# Fitting a minibinder to a Wbl-type iron-sulfur protein

How do you hold on to a surface where acidic and basic side chains sit among leucines, aromatic rings and exposed loop backbone? Covering the nonpolar groups also tends to take water away from their polar neighbours, which then need new partners. That is the problem posed by this site on a 4Fe-4S Wbl-type domain-containing protein from Cellulomonadaceae.

Target sequence: MSADRAEARRALLDLLDAHDTAGRPIPCRQDPDPAWTSDEPEDQAVAARLCARCPALDQCRAYGTAFPKECGVYGGETEFDRRKRARKAG

Starting minibinder, 66 residues: SKRMIRKQIERAEALLKKGKLSEKEVEMVRSLIAYLKRKLDAGMPPRRKELINDLIVYYERVAANN

Predicted starting complex, target first:
Amino acid sequence: MSADRAEARRALLDLLDAHDTAGRPIPCRQDPDPAWTSDEPEDQAVAARLCARCPALDQCRAYGTAFPKECGVYGGETEFDRRKRARKAG
Amino acid sequence: SKRMIRKQIERAEALLKKGKLSEKEVEMVRSLIAYLKRKLDAGMPPRRKELINDLIVYYERVAANN
Repeated sequence: MSADRAEARRALLDLLDAHDTAGRPIPCRQDPDPAWTSDEPEDQAVAARLCARCPALDQCRAYGTAFPKECGVYGGETEFDRRKRARKAG
Repeated sequence: SKRMIRKQIERAEALLKKGKLSEKEVEMVRSLIAYLKRKLDAGMPPRRKELINDLIVYYERVAANN
């Protein structure tokens, strides 16, 4: 993992910890669902819907956008959503 | 990378043995173990490496505080 990605991921995790401490639940930590650990597009869409309630939604989405090699769901977007957006913009 | 997957499985199994996690947290940890075992058996790297590591670290803290 690059130093820039590692630093950004740590900042995201610190934000998640702050919300958790404040009593605001983080779905990917407190709402267990097998969709979080599935490679299937249908399951990633389910996980993306679970993200909708996350207090760190925007920051998590920004992380996934900044580091497109990250697989899976970030901030309500699947890796397929991000790839589709990147092709459209490029 | 097989060595790293085995280490993650061992850490997650140790979490279950502590008996400090809620039922929902146990469900998630068991799901992580099942996923990692499938990838190990298939000889394929897990696609959710960072999430899995973050969750194991998080649950290790939860278990330590309970």

All structures and binding effects here are computed rather than measured, and they may be mistaken. The binder meets the target through helix 2, helix 3 and the loop between them. Replacements are always in the binder, and each candidate is made from the current lead, the best design so far.

## The two contact helices

M28Y, in helix 2, gives a poorer predicted binder than the starting design. The methionine rests against target P32 and W36, whereas the tyrosine keeps P32 but trades W36 for D33. Binder Y58 also loses its hydrogen bond to target Q30, so the rigid ring may disturb the fit beyond its own neighbourhood.

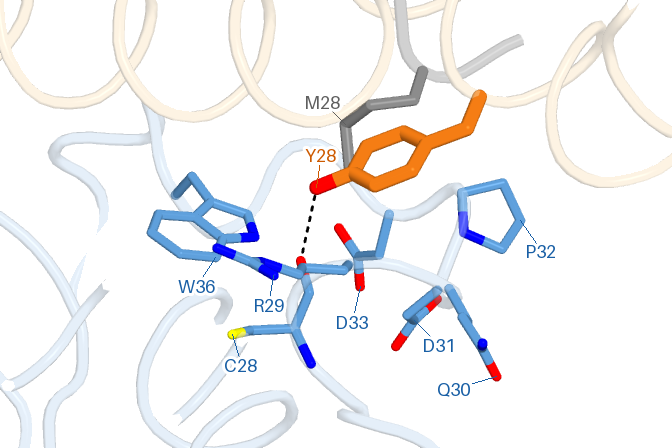
M28Y near target P32, D33 and W36, with the old side chain gray, the new one orange and target residues blue. The close-ups each come from a single predicted structure, whose polar contacts are dashed; some don't hold up in repeat predictions, and the text doesn't count them.

Y58F, in helix 3, is predicted to bind far more weakly. The tyrosine lies against target R29 and hydrogen bonds to D20 and Q30, but with phenylalanine no reliable binding arrangement emerges. Only the hydroxyl has been removed, which suggests that its polar contacts help position this helix.

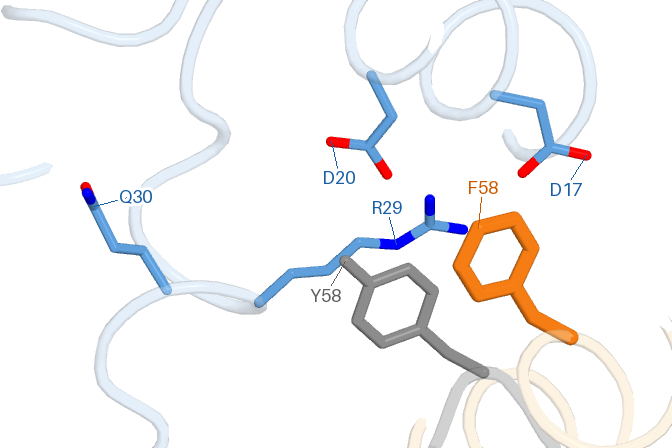
Y58F beside target D17, D20, R29 and Q30.

M28I/L51N/D54Q is a much poorer predicted binder. It puts a branched side chain by target P32 and W36, makes the lightly engaged binder position 51 polar, and removes the charge with which binder D54 pairs with target R9. The modelled complex is too uncertain to divide the blame, and the starting design remains the current lead.

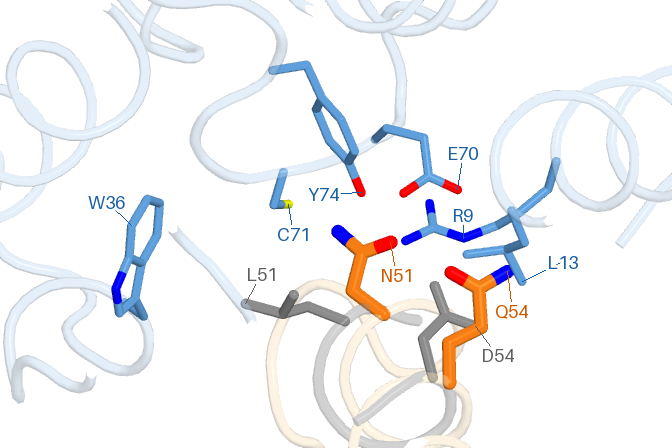
L51N and D54Q laid onto the earlier design's pose, near target R9, L13 and W36.

## The connecting loop and helix 3

R47N/E50F/Y59M is predicted to bind more tightly and becomes the current lead. In helix 3, binder E50 forms a salt bridge with target R5 but sits close to the similarly charged E70. F50 instead nestles among target R9, L12, L13, Y63 and Y74, a largely nonpolar patch that suits an aromatic ring.

In the loop, binder R47 pairs with target E79 but lies near the positive R83. N47 gives up both interactions, hydrogen bonds to target D39 and touches C71 and G72. Binder M59 only grazes target R29, losing the tyrosine's hydrogen bond to that residue's backbone.

Elsewhere, binder R38 gains a hydrogen bond to the backbone of target T37, binder M28 and R48 reach target Q30 and W36 respectively, and binder D54 switches its salt bridge from target R9 to R29. Burying F50 is a plausible source of the gain, but no replacement here can be credited separately.

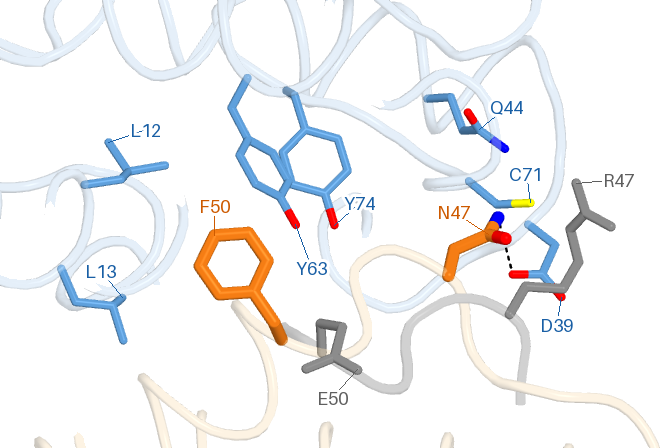
E50F and R47N with target L12, L13, D39, Y63, C71 and Y74.

S31Q/D54N/M59A is predicted to be very harmful. In the current lead, binder S31 hydrogen bonds to target T37, while binder D54 touches target L13 and pairs with R29. The candidate lengthens the serine, neutralizes the aspartate and trims the barely involved M59. Losing the charge could matter, but there is no dependable model of the complex to check.

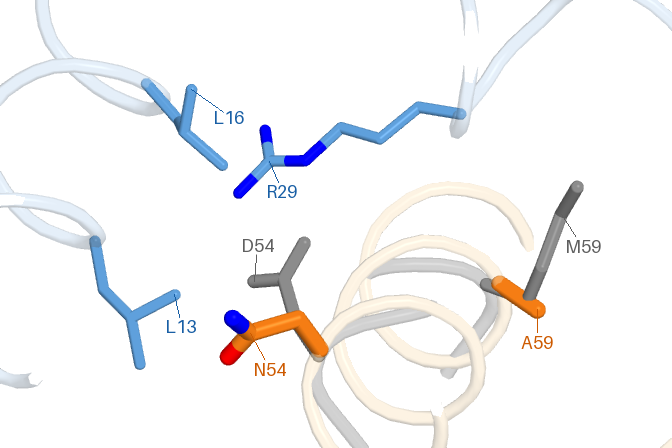
D54N and M59A laid onto the earlier design's pose, near target L13, L16 and R29.

With R48L/F50G/D54Q, the design is predicted to bind much more weakly. Binder R48 lies along target W36, G72 and V73 and hydrogen bonds to the backbone of C71 and V73. Leucine offers no side-chain hydrogen bonds, glycine removes the F50 ring, and glutamine cannot form the D54 salt bridge. Any of these could explain why the binder's placement becomes uncertain.

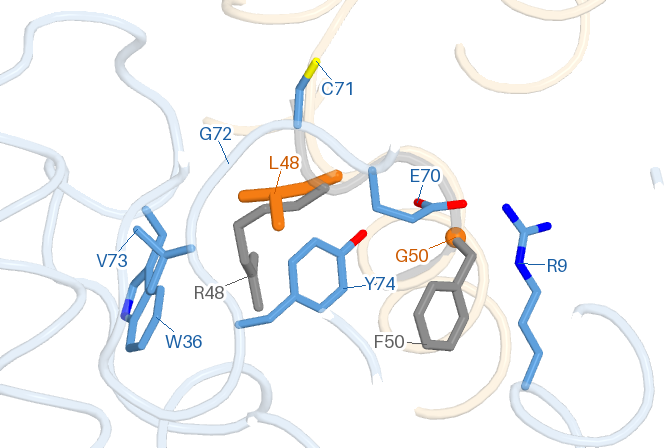
R48L and F50G laid onto the earlier design's pose, near target R9, W36, G72, V73 and Y74.

K49D, at the start of helix 3, is a poorer predicted binder. The lysine only brushes target Y74, while the aspartate forms a salt bridge with target R9 but also approaches the acidic E70. Binder M28 and Y35 lose their packing against target Q30 and D39 respectively. The new ion pair apparently does not cover those costs.

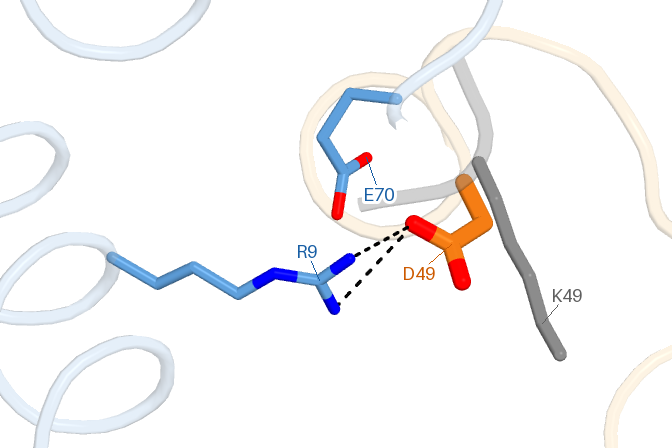
K49D with target R9 and E70.

## Around the target's R29 to D39 stretch

M28E is predicted to be strongly harmful. In the current lead, the methionine stretches across target R29, Q30, D31 and P32, and the glutamate version cannot be placed with confidence. Partly burying a carboxylate near target D31 is probably costly. Together with M28Y, this points to a preference for a flexible, nonpolar side chain.

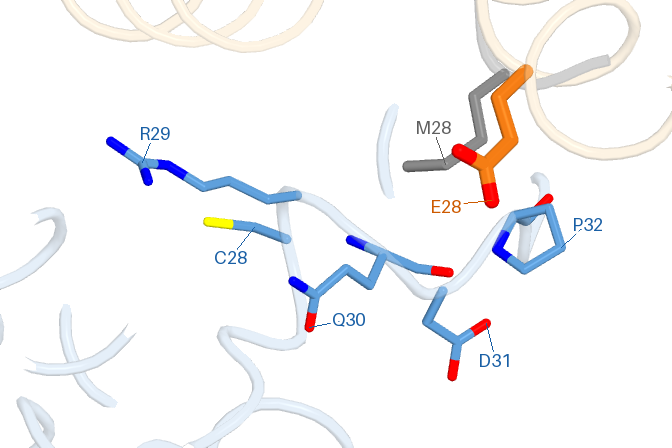
M28E laid onto the earlier design's pose, beside target R29, Q30, D31 and P32.

L55Q, in helix 3, makes a far poorer predicted binder. The leucine leans on target R29, and the glutamine leaves the binding geometry unresolved. Arginine has a hydrocarbon stem beneath its charged tip, and leucine may cover that stem better than an amide can.

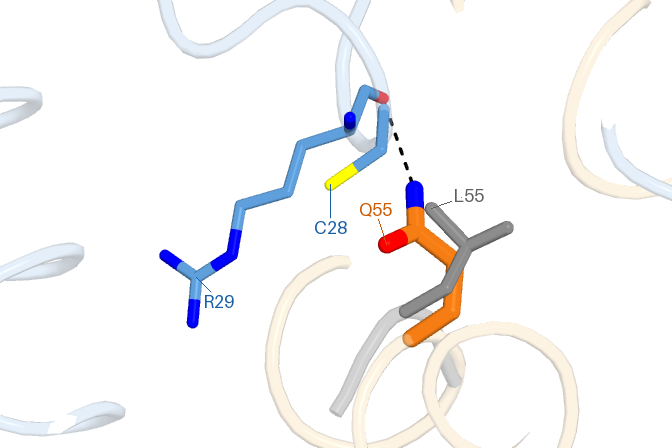
L55Q beside target C28 and R29.

E27S/F50L/L55F is predicted to bind far more weakly. Binder S27 hardly reaches target P32, which E27 contacts; binder L50 leaves the nonpolar patch for target M1; and binder F55 finds no steady partner. The binder shifts, gaining loop contacts with target D39, K69 and C71 while helix 2 loses the hydrogen bonds from S31 and Y35 to target T37 and D39. Keeping positions 50 and 55 hydrophobic is not enough in this combination.

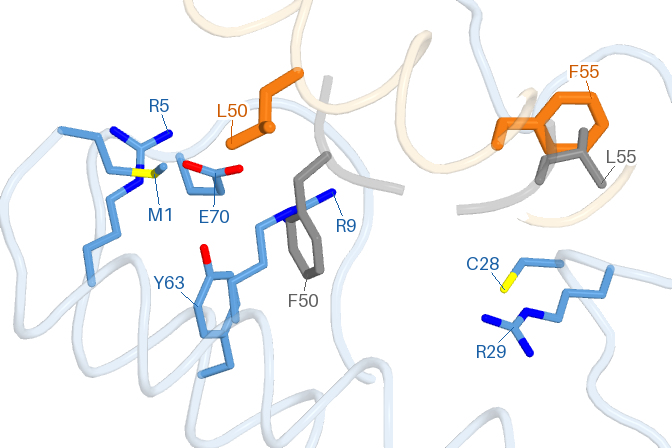
F50L and L55F with target M1, R9, R29 and Y63.

E27Y, in helix 2, is predicted to be very harmful. The glutamate sits against target P32, and the tyrosine version has no trustworthy bound structure. Aromatic rings often stack well on proline, so the contacts do not explain this result.

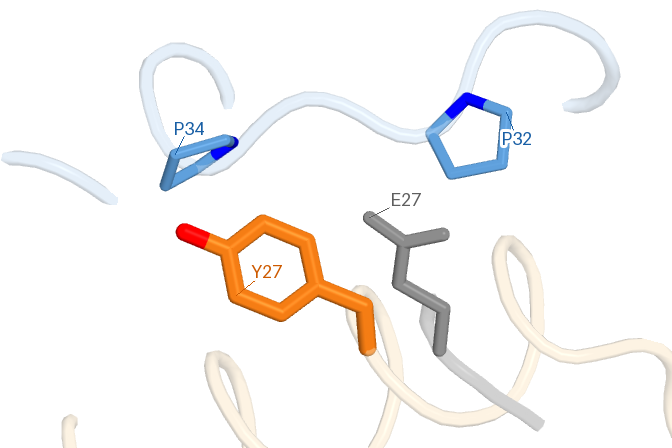
E27Y near target P32 and P34.

S31E/K39F/L55F yields a much poorer predicted binder. It puts a longer, charged side chain by target T37, removes the salt bridge between binder K39 and target D39, and enlarges the residue resting on target R29. No clear binding mode remains. Both candidates containing L55F fare badly, although neither isolates it.

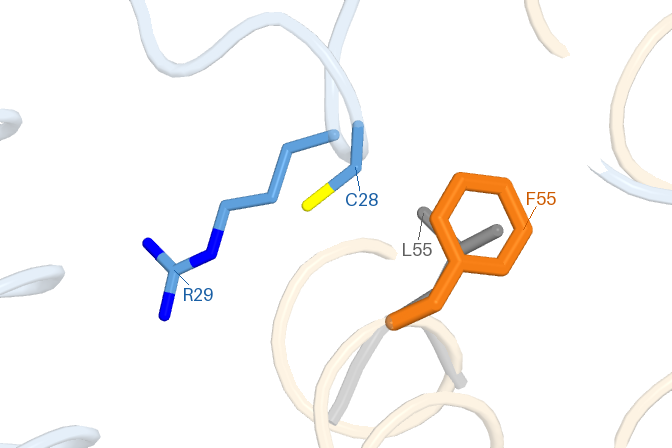
L55F laid onto the earlier design's pose, beside target C28 and R29.

## The target's C71 to Y74 loop and the flanking contacts

Y35Q/N47R/L51K is predicted to bind much more weakly. Binder Y35 covers target T37 and hydrogen bonds to D39, binder N47 also bonds to D39, and binder L51 touches target Y74. Losing the ring or adding charge at position 51 could account for the uncertain complex, so this says little about arginine at 47 alone.

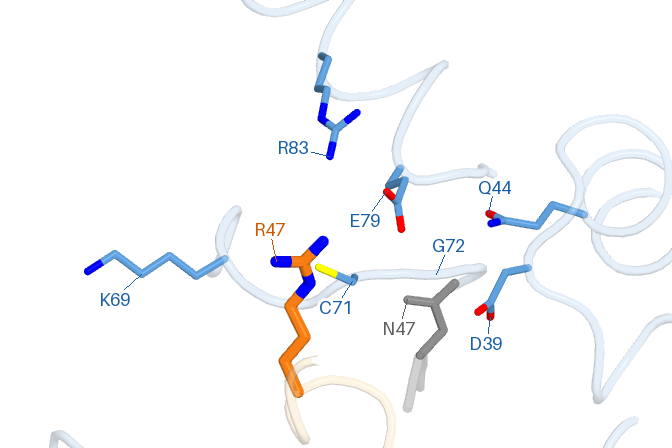
N47R laid onto the earlier design's pose, near target D39, C71, E79 and R83.

The combination L32N/R48K/L51F is predicted to be severely harmful. Binder L32 makes only glancing contact with target T37, while binder R48 and L51 both engage the target loop. Lysine keeps the charge of R48 but lacks its flat, hydrogen-bonding guanidinium group, and phenylalanine may crowd target Y74. Without a convincing bound model, both explanations are tentative.

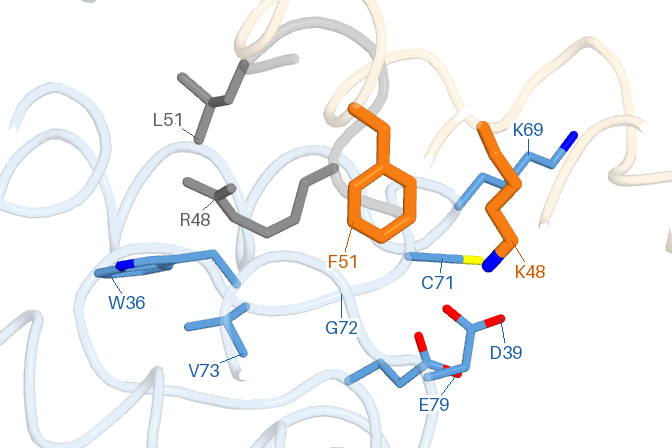
R48K and L51F laid onto the earlier design's pose, near target W36, C71, G72 and V73.

N47K is a better predicted binder and takes over as the current lead. The lysine gives up the asparagine's hydrogen bond to target D39, but lies against D39, C71 and G72 and forms a salt bridge with E79. Binder L32 and Y35 also gain packing against target T37 and S38 respectively. Lysine seems to recover the ion pair of the original arginine without its close approach to target R83.

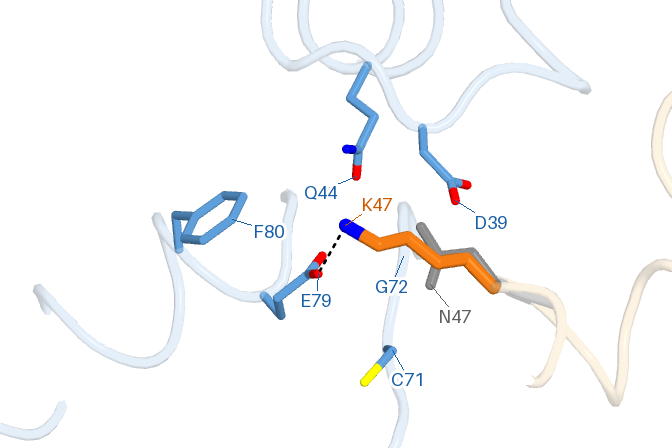
N47K with target D39, C71, G72 and E79.

L51A/Y58H/R61Y is predicted to bind far more weakly than this new lead. Along helix 3, it shortens the side chain touching target Y74, replaces the tyrosine that bonds to target Q30, and removes the salt bridge to target D17. Ending the like-charge contact between binder R61 and target R29 apparently cannot compensate, and the placement is unreliable.

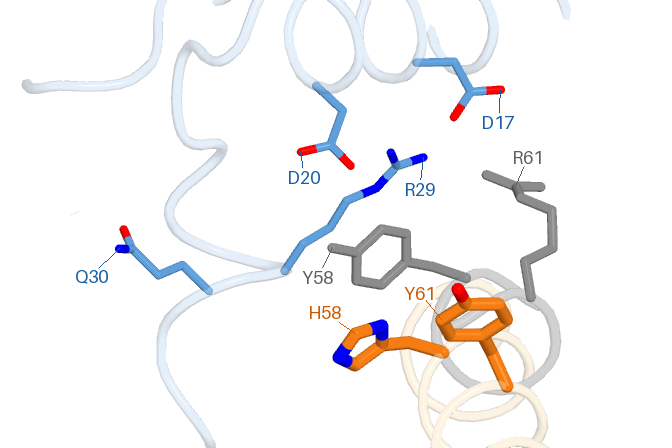
Y58H and R61Y beside target D17, D20, R29 and Q30.

S31Y/R48E/L55I is a far poorer predicted binder. It adds bulk where binder S31 now just skims target T37, reverses the charge of the residue lying along target W36, G72 and V73, and moves the side-chain branch beside target R29. The charge reversal is a reasonable suspect, but the complex is poorly defined and the effects cannot be separated.

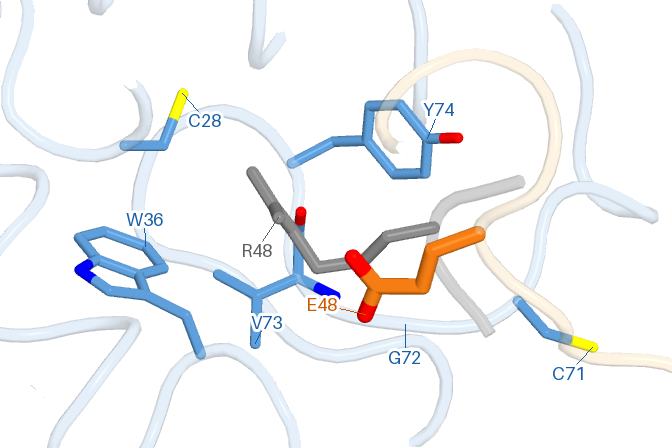
R48E laid onto the earlier design's pose, near target W36, C71, G72 and V73.

## The whole interface

The best design carries R47K/E50F/Y59M and is a far better predicted binder than the start.

Final sequence: SKRMIRKQIERAEALLKKGKLSEKEVEMVRSLIAYLKRKLDAGMPPKRKFLINDLIVYMERVAANN

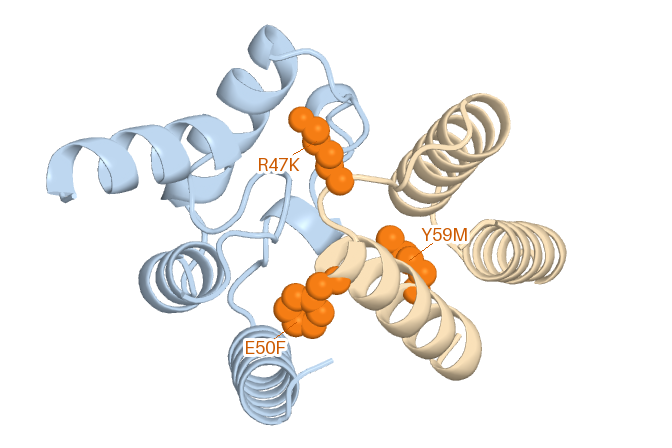
The final complex, with the target pale blue, the binder pale orange and the side chains that differ from the start as orange spheres.

The predictions favor a binder that combines nonpolar cover with well-placed charges. In helix 3, that means phenylalanine at 50 against target L12, L13 and Y63, leucine at 55 and an acid at 54 beside target R29, and a tyrosine at 58 whose hydroxyl can reach target Q30. In the loop, they favor lysine at 47 for target E79 and arginine at 48 along the target backbone. In helix 2, they favor glutamate at 27 and methionine at 28 by target P32, with Y35 and K39 engaging target D39.

Single replacements support the choices at binder positions 27, 28, 47, 55 and 58, while the rest are inferred from contacts and combined changes. The predictions argue against tyrosine at 27 or 28, an acid at 28 or 49, a polar amide at 55 and loss of the hydroxyl at 58. They also suggest judging any new salt bridge by the like charges around it and the packing it might disturb.